# Side-chain changes in a nanobody against a SocA-like Panacea domain protein

The target was a bacterial Antitoxin SocA-like Panacea domain-containing protein, and the sequence used may represent one domain of it. The site was mostly helical, mixing hydrophobic side chains with charged and polar ones.

Target sequence: MALSKYEYSMELLAAMACKTIAEQKKIPQIKAFDSFIKSKTANMLFDERTAFWCNGPDYIADEYNREMESRVR

Starting nanobody (VHH): QVQLVESGGGLVQAGGSLRLSCAASGRTSSIRYYGWFRRAPGKEREFVATILARVDFPFYTDSVKGRFTISRDHAKNTVSLQMNSLRPEDTAVYYCAASDRPLVGLEEKDYDYWGQGTRVTVSA

This is the structural model for those sequences.
Amino acid sequence: MALSKYEYSMELLAAMACKTIAEQKKIPQIKAFDSFIKSKTANMLFDERTAFWCNGPDYIADEYNREMESRVR
Amino acid sequence: QVQLVESGGGLVQAGGSLRLSCAASGRTSSIRYYGWFRRAPGKEREFVATILARVDFPFYTDSVKGRFTISRDHAKNTVSLQMNSLRPEDTAVYYCAASDRPLVGLEEKDYDYWGQGTRVTVSA
């Protein structure tokens, strides 16, 4: 297998979180993806030391939403 | 080092279909994203689609969503772009791109590996 188990989980979680964000915000998935990959939440997800990947995609989407609310509101 | 070679371009009438293919070779196991960009005459190169290579999850620019499908053949290590319902404004040179970075967006600067391009002409 070319991928480690946790690397596969991180990418799948990112994709699922982006899908959730797009549905919640009523925006195209590409726009959710573009915004998510630039977020601190995404950096934490792909940082092996955080173990952030142990959380589900809804939790990751919630963290993203909290991050965005702190920047705008 | 990763090498990308596109194929499948050509002339097609509006409303028609065309399938582009991109053969990837070299150190491809580290690739996380494959993408398609296009450059129309007189315009800058623009994002068309990307696929998260490890999980086969696609994203598309709005103008092609519903008409184009990006997919992978893991056995042949190829990336394809199925283009349906083609219109004259889809006329462009199409480029395959790849990145081994974990967080890659929609901009050409996010992709490090590029093919030479394949021309698609859609006649009215």

All structures and binding outcomes here came from computation, and none was measured. Residues were numbered sequentially along each chain, without an antibody numbering scheme. Every change was made in the binder, and each design was compared with the template, meaning the best design so far.

## Design 1: p.Leu103Ile

Leu103, in CDR3, lay against target Ala42, Asn43 and Phe46. With isoleucine there, the design ranked far lower, and no reliable binding pose emerged. Isoleucine matches leucine in size but branches at the beta carbon, next to the backbone, so shape was the likely problem.

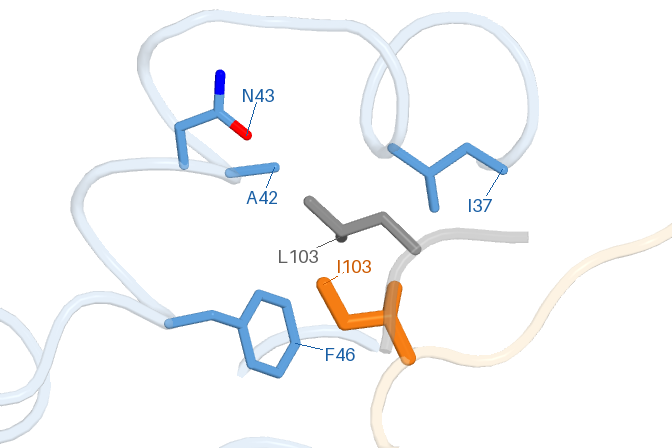
p.Leu103Ile beside target Ile37, Ala42, Asn43 and Phe46, with the old side chain gray, the new one orange and target residues blue. Here and below, any dashes link polar atoms that lie close in one sampled model; only those that persist from model to model count as bonds in the text.

## Design 2: p.Pro102Arg, p.Val104Phe, p.Leu106Val

In CDR3, Pro102 rested on target Phe46, Val104 grazed target Phe33 and Ile37, and Leu106 covered target Ile30, Phe33 and Asp34. The calculation strongly disfavored the combination and could not place the binder with confidence. Lost proline rigidity, added bulk at 104 or shorter reach at 106 could each have contributed.

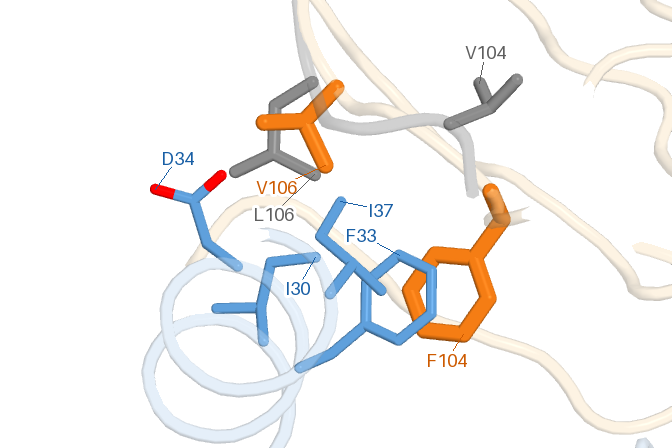
p.Leu106Val and p.Val104Phe, overlaid on the template's pose near target Ile30, Phe33, Asp34 and Ile37.

## Design 3: p.Phe59Leu, p.Leu103Val, p.Val104Trp

Phe59, in CDR2, contacted target Gln29, Ile30 and Phe33. Leu103 met target Ala42, Asn43 and Phe46, while Val104 skimmed target Phe33 and Ile37. These changes were predicted to impair binding severely. The pose was uncertain, so no contact explained the drop, though beta branching at 103 was again a suspect.

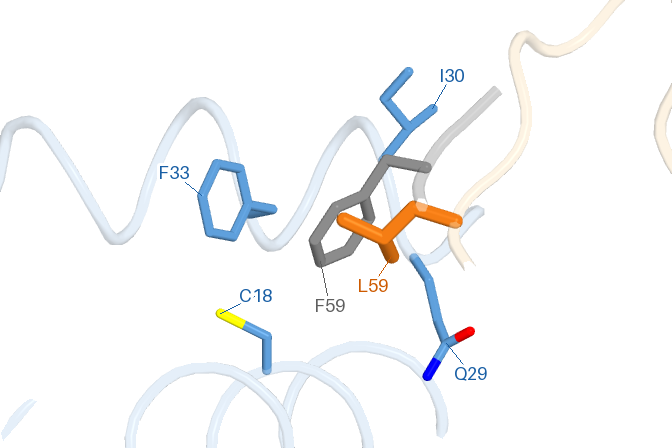
p.Phe59Leu among target Cys18, Gln29, Ile30 and Phe33.

## Design 4: p.Leu103Ile, p.Leu106Val

Leu103 occupied the target patch around Asn43 and Phe46, and Leu106 the one around Ile30 and Phe33. Replacing both ranked far lower and gave no dependable pose. Because p.Leu103Ile had done the same alone, this revealed little about valine at 106.

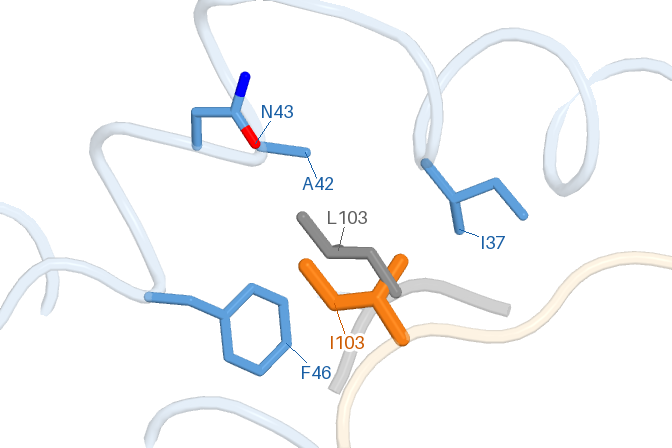
p.Leu103Ile with target Ile37, Ala42, Asn43 and Phe46.

## Design 5: p.Leu52Ile, p.Leu103Thr, p.Val104Phe

Leu52, in CDR2, touched target Phe33, which Val104 only brushed, and Leu103 sat against target Ala42, Asn43 and Phe46. The design was heavily disfavored by the calculation. Its contacts could not be assigned reliably, but it repeated the pairing of a beta-branched residue at 103 with an aromatic one at 104.

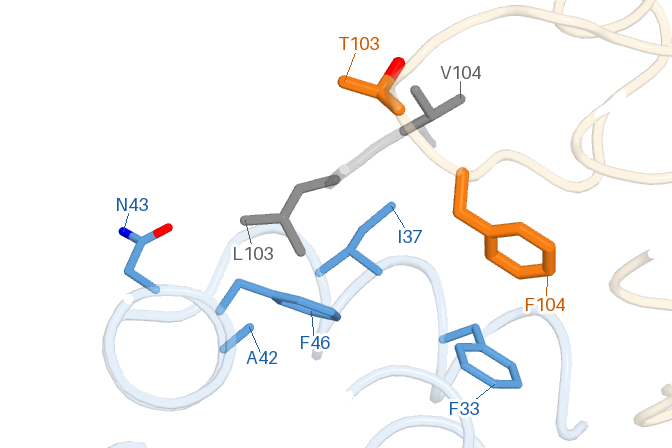
p.Leu103Thr and p.Val104Phe near target Phe33, Ile37, Asn43 and Phe46.

## Design 6: p.Phe57Leu, p.Pro102Met

Phe57 lay over target Ala15, and Pro102 against target Phe46. This pair of changes ranked far below the template, with no well-defined complex. A flat ring may have covered the small alanine better than leucine could, or proline may have steadied CDR3, but the effects were not separated.

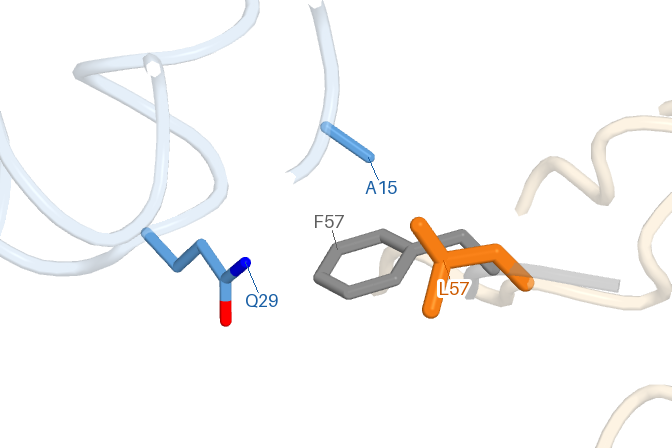
p.Phe57Leu beside target Ala15 and Gln29.

## Design 7: p.Val104Ala

Val104 made only glancing contact with target Phe33 and Ile37. Trimming it to alanine was predicted to improve binding, and this design became the template.

Ala104 touched the same residues just as lightly. Elsewhere, binder Leu52 gained contact with target Glu11, and binder Glu107 formed a salt bridge with target Lys38. The smaller side chain may have let the loops settle more comfortably against the target.

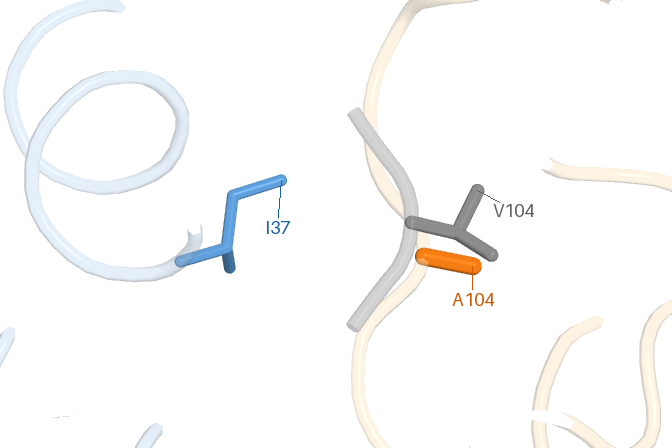
p.Val104Ala next to target Ile37.

## Design 8: p.Ala104Phe, p.Leu106Ile

Ala104 sat at the edge of target Phe33 and Ile37, while Leu106 pressed against target Ile30, Phe33 and Asp34. The design ranked much lower and lacked a trustworthy pose. Crowding at 104 was plausible, since every aromatic residue there had accompanied a large drop, although none was tried alone.

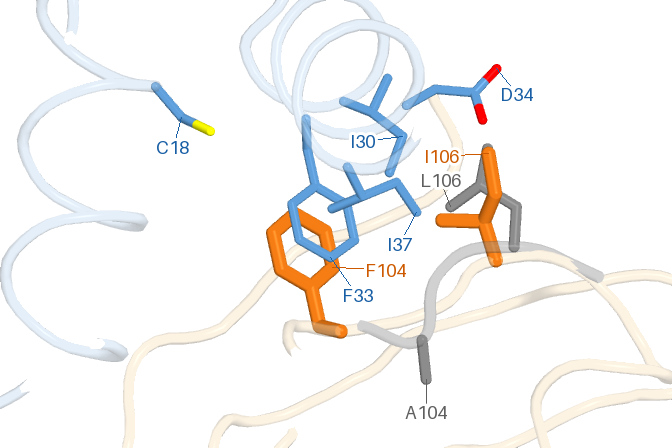
p.Leu106Ile and p.Ala104Phe, overlaid on the template's pose near target Ile30, Phe33, Asp34 and Ile37.

## Design 9: p.Asp56Gly, p.Phe57Tyr, p.Leu103Asn

Asp56 had no consistent target partner, Phe57 contacted target Ala15 and Lys19, and Leu103 contacted target Ile37, Ala42, Asn43 and Phe46. The calculation favored this design, and all three changes entered the template.

Tyr57 kept the ring contacts and added a hydrogen bond to target Gln29. Asn103 exchanged hydrophobic packing for hydrogen bonds to target Asn43 and the backbone of target Ile37. Binder Tyr33 gained packing with target Phe33, as did binder Arg54 with target Glu7 and Tyr8, while binder Arg32 lost its salt bridge to target Glu11. The new hydrogen bonds may have helped, as may glycine's backbone freedom, but no single change could be credited.

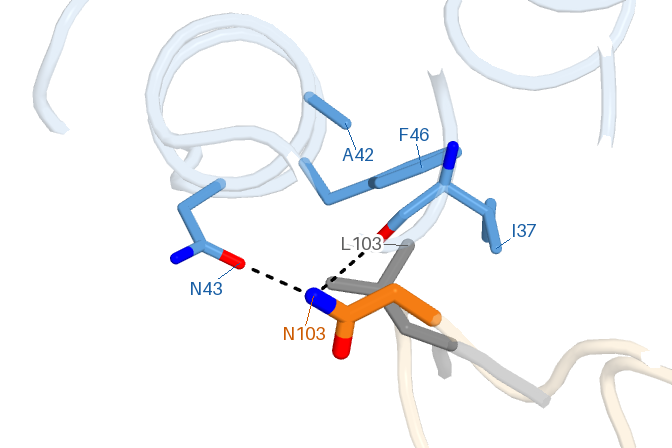
p.Leu103Asn among target Ile37, Ala42, Asn43 and Phe46.

## Design 10: p.Arg32Tyr, p.Ala53Ser

Arg32, in CDR1, formed a salt bridge with target Glu7, and Ala53 lightly touched target Glu11. The design ranked higher, so both changes were carried forward.

Tyr32 lay against target Glu11 and Phe46, while Ser53 remained marginal. Aromatic packing may have outweighed the lost charge pair, though serine could also have contributed. Binder Asn103 lost its hydrogen bonds to the target, suggesting that they were not essential.

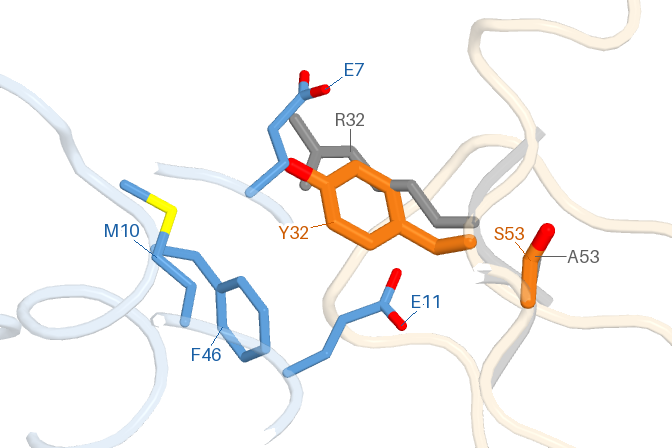
p.Arg32Tyr and p.Ala53Ser near target Glu7, Met10, Glu11 and Phe46.

## Design 11: p.Leu106Phe

Leu106 nestled against target Ile30, Phe33 and Asp34. Phenylalanine was predicted to impair binding greatly. It reached the same residues, but binder Thr50 lost contact with target Phe33, and binder Arg54 lost its salt bridge to target Glu7. The bulkier ring probably shifted other parts of the interface.

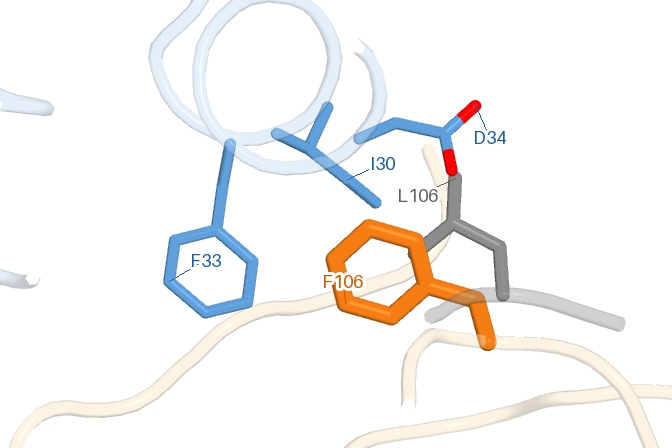
p.Leu106Phe beside target Ile30, Phe33 and Asp34.

## Design 12: p.Leu52Ile, p.Arg54Ser

Leu52 touched target Glu11. Arg54 lay along target Glu7, Tyr8 and Glu11, with salt bridges to the glutamates and a hydrogen bond from its backbone to Glu11. The design ranked far lower and could not be positioned reliably. Removing a long, positive side chain from this acidic patch was the likelier cause, although branching at 52 was not excluded.

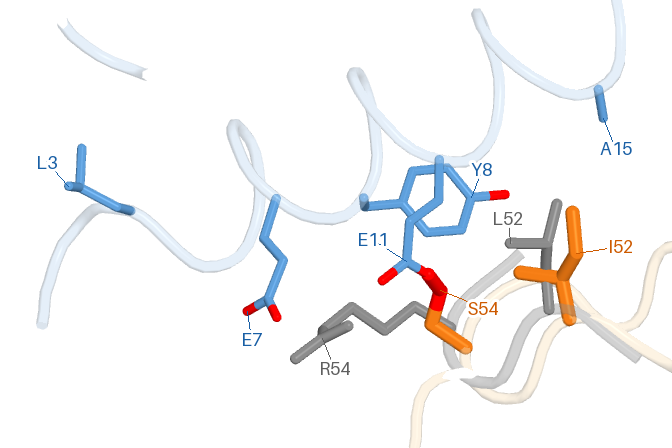
p.Arg54Ser and p.Leu52Ile near target Glu7, Tyr8, Glu11 and Ala15.

## Design 13: p.Tyr32Phe, p.Tyr33His, p.Tyr57Ala

Binder Tyr32 contacted target Glu11 and Phe46, and binder Tyr33 contacted target Phe33 and Ile37. Tyr57 covered target Ala15 and Lys19 and hydrogen-bonded to target Gln29. Replacing all three was strongly disfavored by the calculation.

Phe32 only grazed the former partners, His33 held no steady contact, and Ala57 scarcely reached target Ala15. Binder Thr50 and Phe59 also lost packing with target Phe33 and Cys18, respectively. New contacts from binder Leu52 to target Phe33 and from the binder Leu106 backbone to target Asp34 apparently could not offset so much lost aromatic packing.

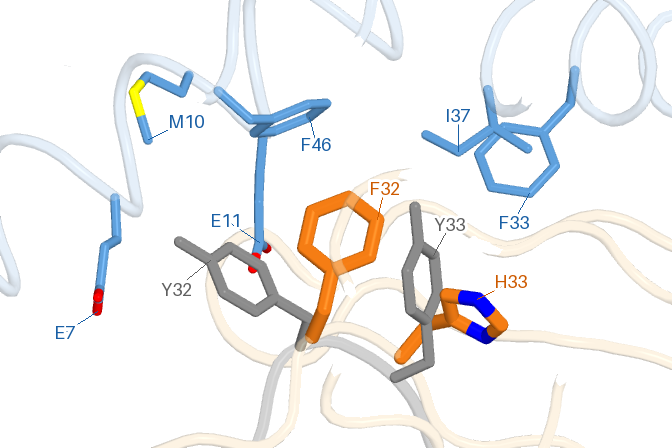
p.Tyr32Phe and p.Tyr33His with target Glu11, Phe33, Ile37 and Phe46.

## Design 14: p.Tyr32Arg, p.Tyr57Phe, p.Asn103Leu

These changes restored starting residues. Tyr32 had rested on target Glu11 and Phe46, Tyr57 had engaged target Ala15, Lys19 and Gln29, and Asn103 had brushed target Ile37 and Asn43. The design ranked lower.

Arg32 paired with target Glu7 and Leu103 recovered its hydrophobic contacts, but Phe57 could not hydrogen-bond to target Gln29. Binder Tyr33 lost contact with target Phe33, and binder Arg54 its salt bridge to target Glu11. Fuller packing at 103 seemed insufficient to repay the losses.

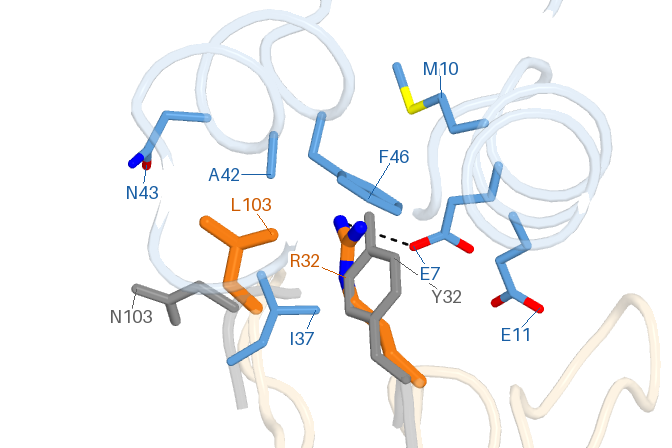
p.Tyr32Arg and p.Asn103Leu near target Glu7, Glu11, Ile37, Asn43 and Phe46.

## Design 15: p.Tyr57Phe, p.Ala104Val

Tyr57 lay on target Ala15 and Lys19 with a hydrogen bond to target Gln29, and Ala104 skimmed target Phe33 and Ile37. Reverting both was predicted to impair binding.

Phe57 kept those neighbors without the hydrogen bond, Val104 stayed peripheral, and binder Asn103 regained a hydrogen bond to target Asn43. The missing hydroxyl may have mattered, but design 7 suggested that valine alone could account for a drop.

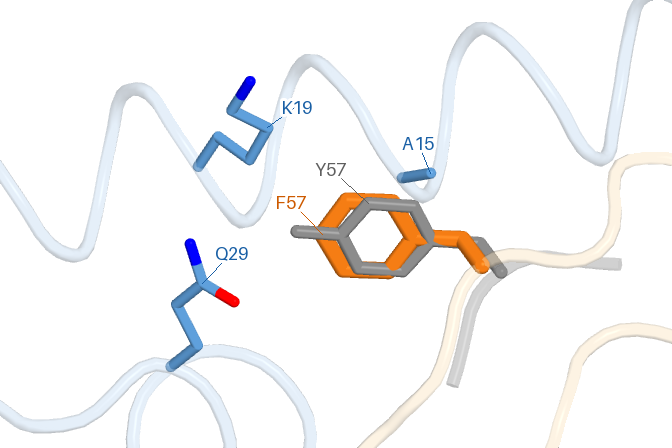
p.Tyr57Phe beside target Ala15, Lys19 and Gln29.

## Design 16: p.Ser53Ala, p.Arg54Ser, p.Leu106Ile

Ser53 grazed target Glu11, Arg54 formed salt bridges with target Glu7 and Glu11, and Leu106 met target Ile30, Phe33 and Asp34. The result ranked far below the template.

Ala53 and Ile106 preserved their predecessors' contacts. Ser54 retained packing with target Tyr8 and the backbone hydrogen bond to target Glu11, but the salt bridges vanished. Together with design 12, this pointed to the arginine's charge and reach as important.

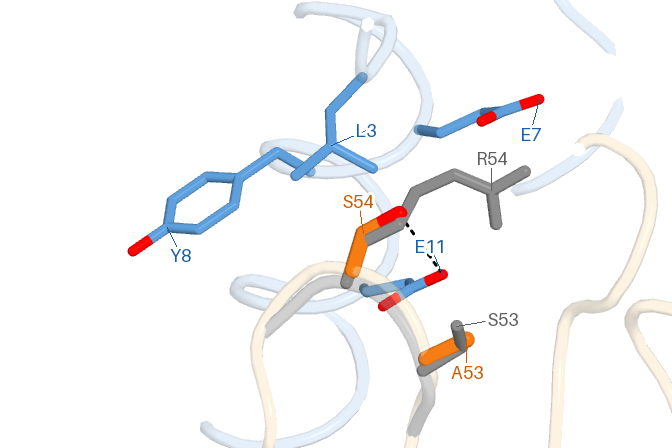
p.Arg54Ser and p.Ser53Ala near target Leu3, Glu7, Tyr8 and Glu11.

## Design 17: p.Tyr32Arg, p.Pro102Ile, p.Leu106Ile

Tyr32 touched target Glu11 and shared target Phe46 with Pro102, while Leu106 covered target Ile30, Phe33 and Asp34. The design ranked about level with the template, which was retained.

Arg32 contacted target Leu3 and formed a salt bridge with target Glu7, and Ile102 still met target Phe46. Ile106 lost packing with target Phe33 but gained a backbone hydrogen bond to target Asp34. Binder Asn103 recovered its hydrogen bonds, while binder Asp110 came close to the like-charged target Asp34. Gains and losses may have cancelled.

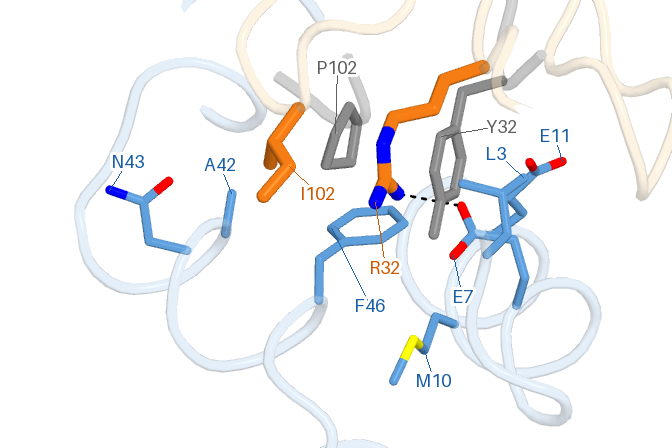
p.Tyr32Arg and p.Pro102Ile with target Leu3, Glu7, Glu11 and Phe46.

## Design 18: p.Tyr33Leu, p.Tyr57Phe, p.Asn103Thr

Binder Tyr33 spanned target Phe33 and Ile37, Tyr57 engaged target Ala15, Lys19 and Gln29, and Asn103 lightly touched target Ile37 and Asn43. The calculation disfavored this combination.

Leu33 reached only target Phe33, which binder Thr50 no longer contacted, and Phe57 lacked the hydrogen bond to target Gln29. Either loss may have contributed. Thr103 rested against target Asn43, so beta branching there did not always prevent a defined pose.

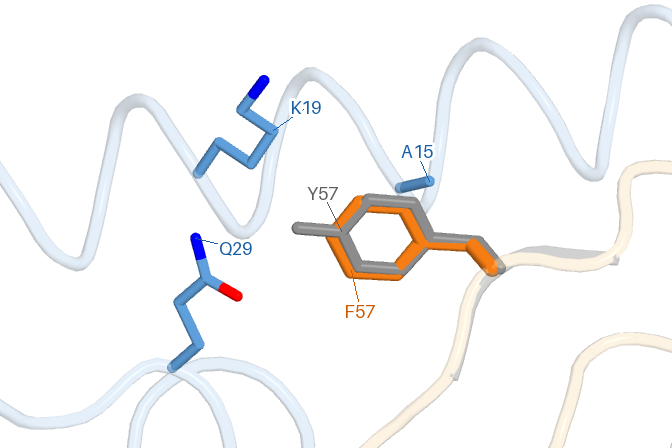
p.Tyr57Phe with target Ala15, Lys19 and Gln29.

## The final template

Design 10 was the best overall and ranked far higher than the start, with a confidently predicted interface. It carried p.Arg32Tyr, p.Ala53Ser, p.Asp56Gly, p.Phe57Tyr, p.Leu103Asn and p.Val104Ala.

Final sequence: QVQLVESGGGLVQAGGSLRLSCAASGRTSSIYYYGWFRRAPGKEREFVATILSRVGYPFYTDSVKGRFTISRDHAKNTVSLQMNSLRPEDTAVYYCAASDRPNAGLEEKDYDYWGQGTRVTVSA

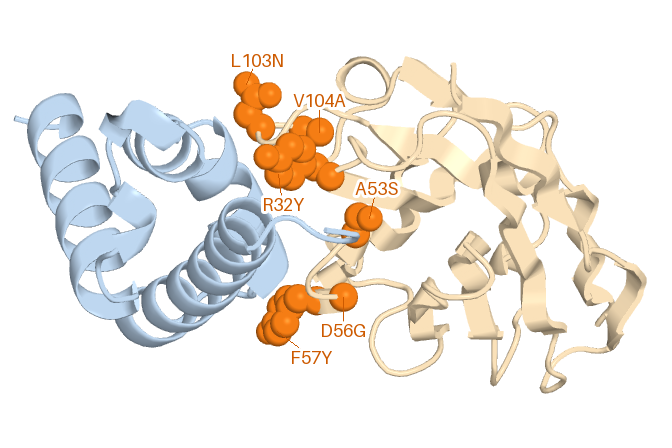
The whole final complex, with the target pale blue, the binder pale orange and side chains that differ from the start as orange spheres.

## What the predictions favored

CDR2 carried much of the modelled interface. The predictions favored a long, positive arginine at binder position 54, facing target Glu7 and Glu11, and a tyrosine at 57 that covered target Ala15 and Lys19 while hydrogen-bonding to target Gln29. Binder Leu52 and Val55 added packing around target Glu11.

The hydrophobic target surface around Ile30, Phe33 and Ile37 was met by binder Tyr33, Phe47, Thr50, Phe59 and Leu106, although positions 47 and 50, like 55, were never varied. A medium-sized aliphatic residue was favored at 106. Binder Tyr32 and Pro102 covered target Phe46, and arginine at 32 combined with isoleucines at 102 and 106 ranked similarly. Small alanine was preferred at 104, and polar asparagine was accommodated at 103 despite making little contact.

The clearest things to avoid, each disfavored in a single-change comparison, were isoleucine at 103, phenylalanine at 106 and, less sharply, valine at 104. Combined changes also argued against other beta-branched residues at 103, aromatic bulk at 104, serine at 54, and smaller replacements for the binder's tyrosines at 33 and 57.